# Fitting a nanobody to NsrR

A loop histidine, whose ring can both pack and form hydrogen bonds, marks this site on the bacterial transcriptional repressor NsrR. The binder is a nanobody. Every structure and binding outcome here is a computational prediction, and none is measured.

Target sequence: MRFITKDSDYAVRALVCIAKSRDFVSAREISAKTKIPLPFLRRILRKLAEENIIESKEGVSGGVRLKQNPHLIQLEKIVHIFQGDIKISDCLFRNKACPNRKTCTLRNKLKNIEKEIKKEFKKITIASLINNDYGGKNG

Starting nanobody: QVQLVESGGGLVQAGGSLRLSCAASGSDGGISWNGWYRQAPGKQRELVAAISSSGSTNYADSVKGRFTLSRDNAKNTVYLQMNSLKPEDTAVYYCNVLYDGSYWGQGTQVTVSS

Computed backbone of the complex, before any changes:
Amino acid sequence: MRFITKDSDYAVRALVCIAKSRDFVSAREISAKTKIPLPFLRRILRKLAEENIIESKEGVSGGVRLKQNPHLIQLEKIVHIFQGDIKISDCLFRNKACPNRKTCTLRNKLKNIEKEIKKEFKKITIASLINNDYGGKNG
Amino acid sequence: QVQLVESGGGLVQAGGSLRLSCAASGSDGGISWNGWYRQAPGKQRELVAAISSSGSTNYADSVKGRFTLSRDNAKNTVYLQMNSLKPEDTAVYYCNVLYDGSYWGQGTQVTVSS
């Protein structure tokens, strides 16, 4: 089980790369820096633009840039866009609801864990993922 | 390498005003993204105000209508105008700027007495 899919992981890495640029950055430059294959990256960038997280500009000086402040772009939002809510409990009864859904103690405890994971993902922002390797200047 | 200098903090009575500034200096100049944070004793650091790429601002609910964030690109400086200050605004205020990395100011104390 993975909490974060490949699409979500790549989207976060692309956004961190984009956030380090002063203006528009080309998809080719993002692909080179992140090692995300260009076709895959273009699909991720299209989705991010549809969600109004980035904007694009055509032409020789074009590319993508953030439309939202990276201090406000939560990891939880990006994960939701690409994979929906994180689920822990569905696999045991995937095709049928548990017969005692409202009283299932295990399901209720797992739902509380899912809520705590979501809270932690809301605390992580794209800005918080930008590293300076020179002297530990992370916030 | 970007260096940030914060100023404008201090002691003020409730209902008063302070203006914080965060001036960026470095070889490239320019402020890409700003977020102002604050941290009260015993509490987690929280985002107070931020500027989008289009120049529009976003504020925490607790300060909306009282705080105004502005940017002077010619001076590479951002300002946080804090009006109608309350004792619960007491905290160390930190400027963050994202440029080619993440840069923090040293923090400036704001104390609001009743």

Numbering runs sequentially along each chain rather than by an antibody scheme, and the target's histidine is H71. Each candidate is made from and compared with the parent sequence, the best design so far, which changes only when a substitution is kept.

## L98→H

Binder L98, in CDR3, rests against target P70, H71, A127 and I130. Can histidine take its place? The modelled interface deteriorates sharply, and no reliable placement emerges. This largely nonpolar patch probably suits leucine better than a polar ring.

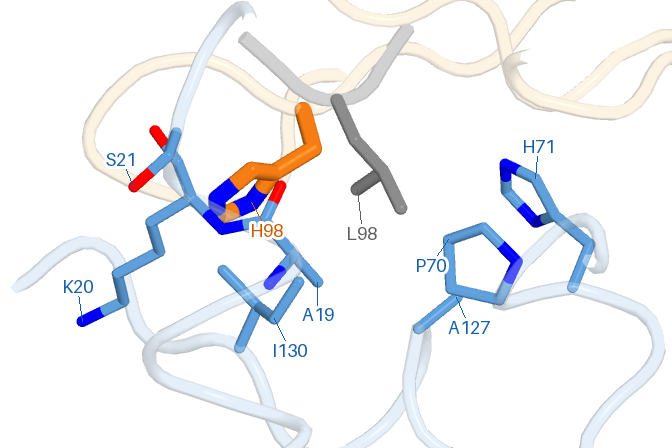
L98→H is overlaid on the parent's pose near target P70, H71, A127 and I130, with the old side chain gray, the new one orange and target residues blue. Here and below, any dashes link polar atoms that lie close in one sampled model; some don't hold up in repeat predictions, and the text doesn't count them.

## W33→L + Y99→R

The binder's W33 in CDR1 lies along target Q68, N69 and P70, while its Y99 in CDR3 touches and hydrogen-bonds to target R22. What if they become leucine and arginine? The pair is expected to hurt, and the pose becomes uncertain. Lost aromatic surface or repulsion between arginines could be responsible.

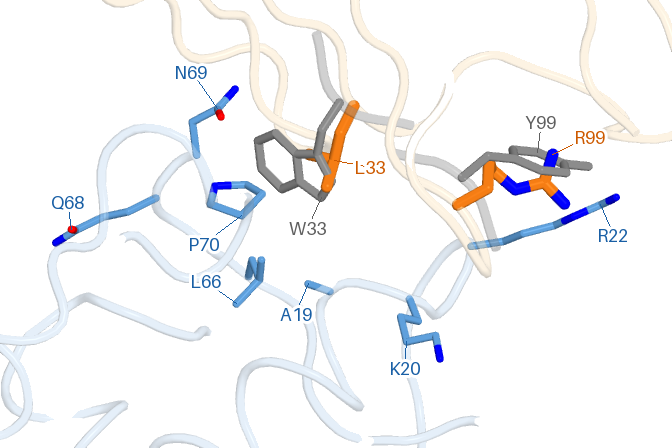
W33→L + Y99→R is shown near target R22, Q68, N69 and P70.

## N34→H

In CDR1, N34 hydrogen-bonds to target N69 through its backbone. Does a histidine side chain matter here? The modelled interface deteriorates, leaving no dependable pose and no contacts to explain why.

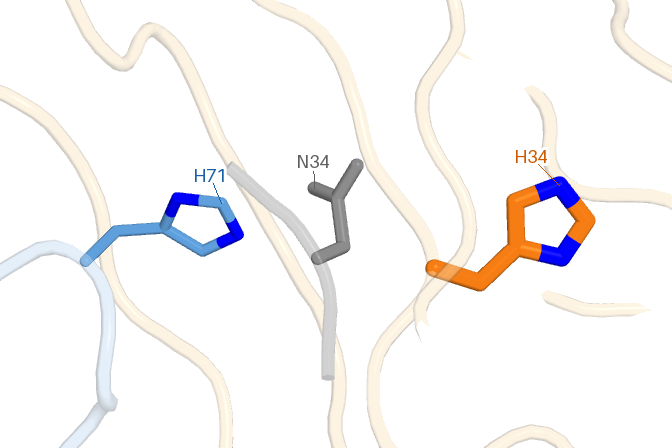
N34→H appears beside target H71.

## Y99→S

What happens when binder Y99, the partner of target R22, shrinks to serine? The modelled interface improves, and Y99→S is kept.

S99 only grazes target K20, but the nanobody shifts. Its S32 and S53 now hydrogen-bond to the target backbone at A19 and R22, respectively, and S53 also leans on R22. Binder N34 and G35 lose their backbone bonds, and binder A50 leaves target L72. Removing the bulky ring may let the other loops settle more favorably.

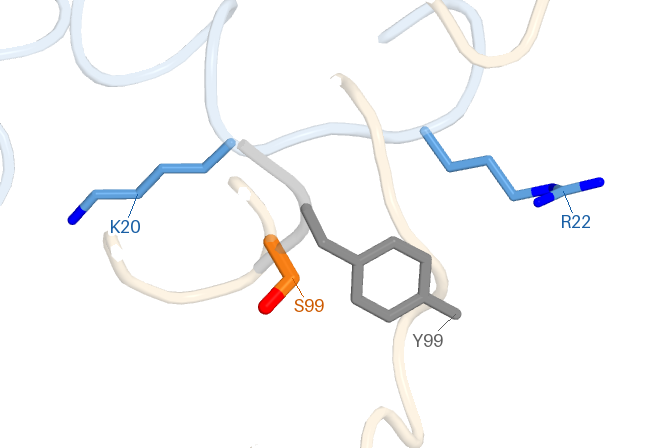
Y99→S is drawn with target K20 and R22.

## S32→N

S32 of CDR1 now bonds to the backbone of target A19. How does asparagine fare there? It is expected to help, and it joins the parent sequence.

N32 bonds to the backbone of target S21 instead. Binder W33 reaches target L66, and the backbones of binder G35 and I51 bond to target H71 and N69, though binder S53 releases target R22. The longer polar side chain plausibly spans the gap while letting its neighbors sit better.

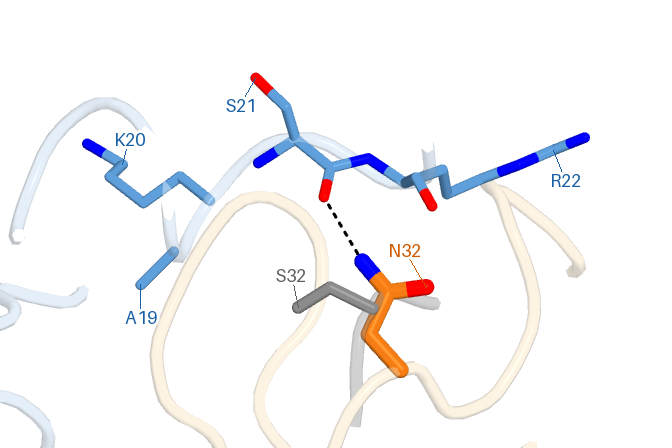
S32→N faces target A19, K20, S21 and R22.

## G101→S

G101 in CDR3 skims target K20, I130 and N131. What does serine bring? The modelled interface comes out about even. S101 remains peripheral. Binder D28 gains a salt bridge to target R22, while binder S102 and Y103 lose contacts with target N132, so gains and losses may cancel. Glycine stays.

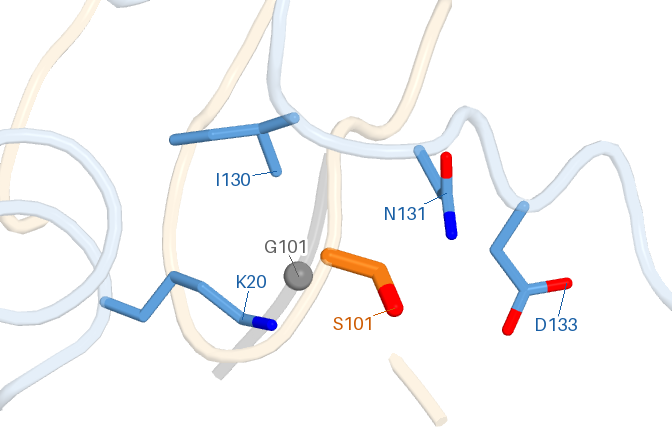
G101→S is shown among target K20, I130, N131 and D133.

## D100→I

D100, also in CDR3, makes only glancing contact with target K20. Can isoleucine stand in? The substitution is expected to hurt. I100 is equally marginal, so the contacts offer no explanation, though exposing a hydrophobic group to water may be costly.

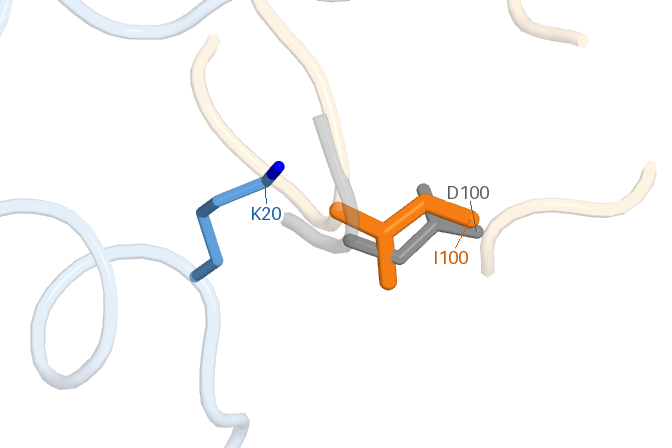
D100→I appears near target K20.

## G35→T + N58→D

The backbone of G35 in CDR1 bonds to target H71, and N58 in CDR2 rests on target L72. How do threonine and aspartate compare? The modelled interface deteriorates badly.

T35 touches and hydrogen-bonds to H71, and D58 still meets L72. However, the pose shifts, parting binder L98 from target H71 and binder W33 from target L66. Crowding at the histidine is a plausible cause, but the added charge cannot be excluded.

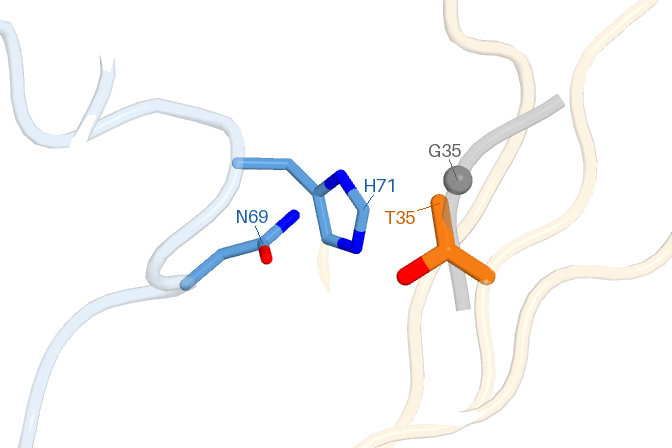
G35→T is drawn beside target N69 and H71.

## N32→D

Binder N32 holds the backbone of target S21. What if its amide becomes an acid? Little change is expected, and asparagine stays. D32 gives up that bond to lie against target R22 and form a salt bridge, apparently an even trade.

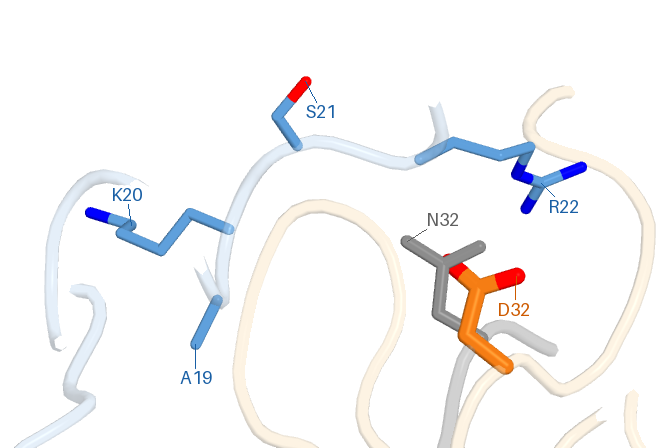
N32→D is shown with target A19 through R22.

## D100→W

Would tryptophan make more of the spot where binder D100 brushes target K20? It is expected to hurt greatly. W100 scarcely reaches K20, and binder I51 loses its backbone bond to target N69. As with isoleucine, replacing a charged residue with a hydrophobic one may disfavor this loop.

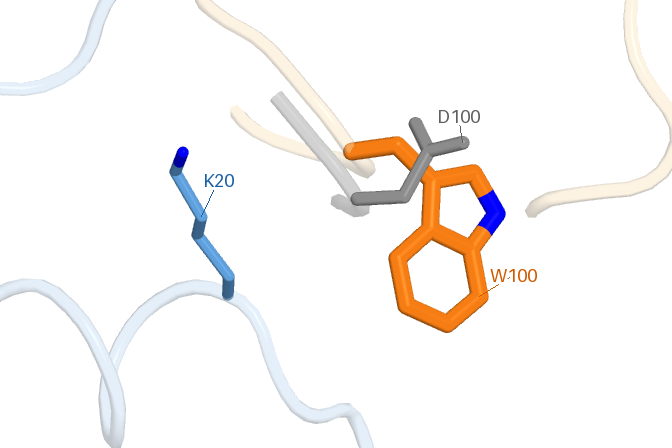
D100→W appears with target K20.

## N96→Q

N96 in CDR3 both touches and hydrogen-bonds to target H71. What difference does an extra methylene make? The modelled interface deteriorates steeply. Q96 keeps the bond but loses the packing, and the binder's framework Y37 loses its own bond to H71. Spacing around the histidine seems to be tight.

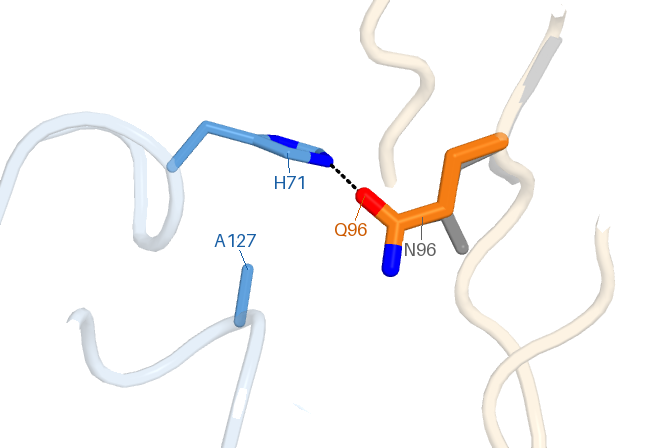
N96→Q is drawn with target H71 and A127.

## N32→Q + S102→N

Binder N32 bonds to the backbone of target S21, while S102 in CDR3 touches target I130 and uses its backbone to bond to target N132. What comes of lengthening both? Together they are expected to hurt.

Those contacts survive, Q32 adds packing against target R22, and N102 adds bonds to the target backbone at A127 and I130. The contacts therefore do not explain the result.

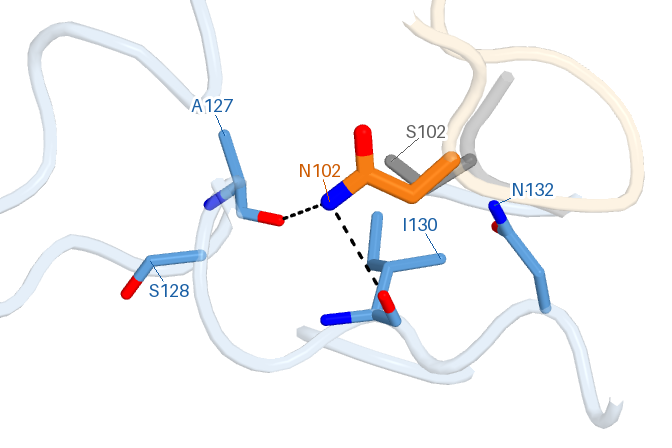
S102→N is shown near target A127, S128, I130 and N132.

## G29→S + N34→W

In CDR1, G29 lightly brushes target R22, as N34 does target N69 and H71. Is there room for serine and tryptophan? The modelled interface holds roughly steady, and neither is kept.

Both new residues hardly meet the target. Binder N32 gains a bond to the backbone of target R22, and binder A50 reaches target H71, perhaps offsetting the backbone bonds lost by binder G35 and I51.

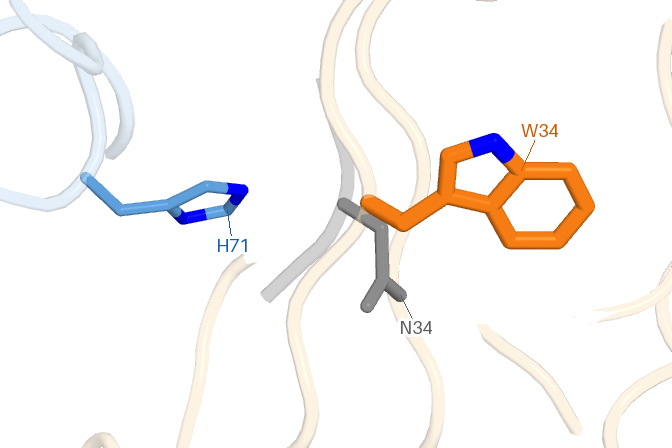
N34→W appears next to target H71.

## S102→A

Does binder S102, lying against target I130 with a backbone bond to target N132, need its hydroxyl? Alanine is expected to hurt. A102 touches target I130 and N131, its backbone bond moves to N131, and binder Y103 leaves target N132. This rearrangement may seat the end of CDR3 less well.

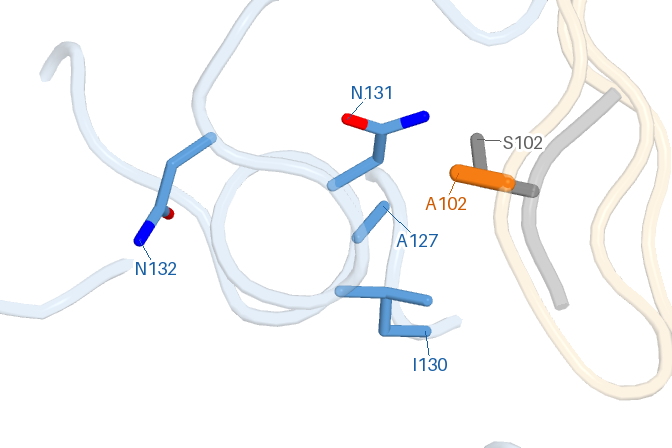
S102→A is drawn among target A127, I130, N131 and N132.

## S53→R + S102→G

S53 in CDR2 has no consistent target partner, while binder S102 still meets target I130 and N132. What if the first becomes arginine and the second glycine? The modelled interface improves, and both are kept.

R53 bonds to the backbone of target R22 despite their like charges, and G102 only skims target I130 and N131. Binder W33 gains a bond to the backbone of target A19. Binder N96 switches its bond from target H71 to N131, which the framework's W104 now touches too. Arginine's reach or glycine's flexibility could be responsible, but neither is tested alone.

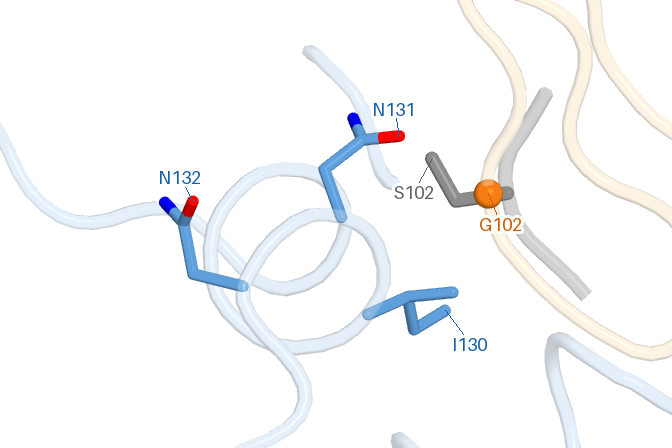
S102→G is shown beside target I130, N131 and N132.

## G101→P

Binder G101 just grazes target K20 and I130. What does stiffening it with proline do? This is expected to hurt severely. P101 has no lasting target contact, and binder W33 loses its bond to target A19, although binder D100 gains a salt bridge to target K20. Since serine is tolerated here in an earlier parent, proline's backbone constraint is the likely problem.

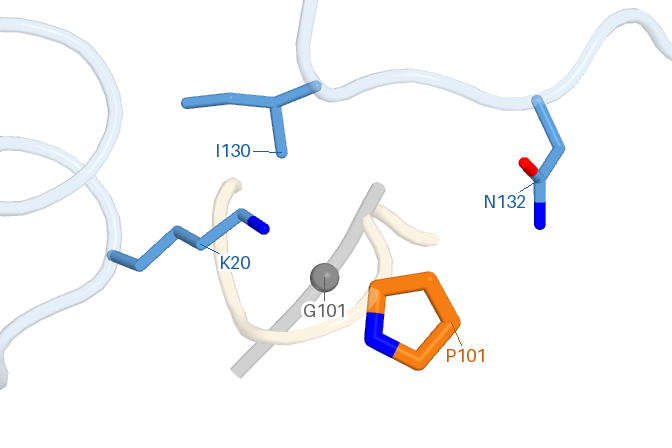
G101→P appears with target K20, I130 and N132.

## The resulting nanobody

The best design carries S32→N + S53→R + Y99→S + S102→G. Its modelled interface improves greatly on the starting one and is predicted with confidence.

Final sequence: QVQLVESGGGLVQAGGSLRLSCAASGSDGGINWNGWYRQAPGKQRELVAAISRSGSTNYADSVKGRFTLSRDNAKNTVYLQMNSLKPEDTAVYYCNVLSDGGYWGQGTQVTVSS

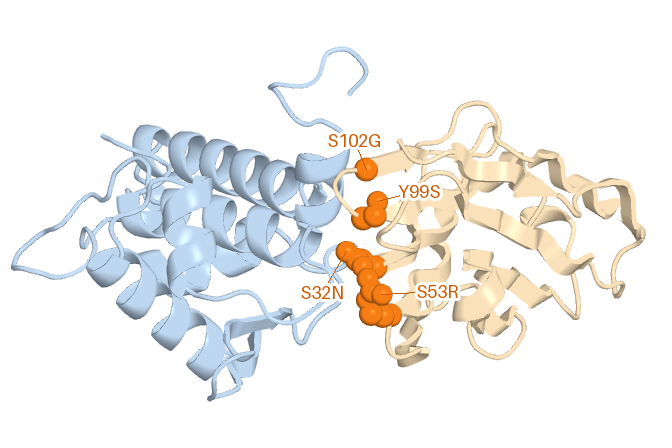
The final complex shows the target in pale blue and the binder in pale orange, with side chains that differ from the start as orange spheres.

What, then, does NsrR want from a binder? The predictions favor a close fit around its P70, H71 and L72. On the binder, that means a hydrophobic L98 that also covers target A127 and I130, a short amide at N96, and hydrogen bonds from Y37 and the G35 backbone, with L47 and N58 packing alongside. The binder's broad W33 ring covers target L66 and Q68 through P70, and its W104 meets target N131.

Toward target A19 through R22, the models favor asparagine or aspartate at binder position 32 and a small serine at 99. They also favor arginine at 53 together with glycine at 102. They disfavor histidine at 98, a longer amide at 96, bulky hydrophobic residues at 100, proline at 101 and alanine at 102.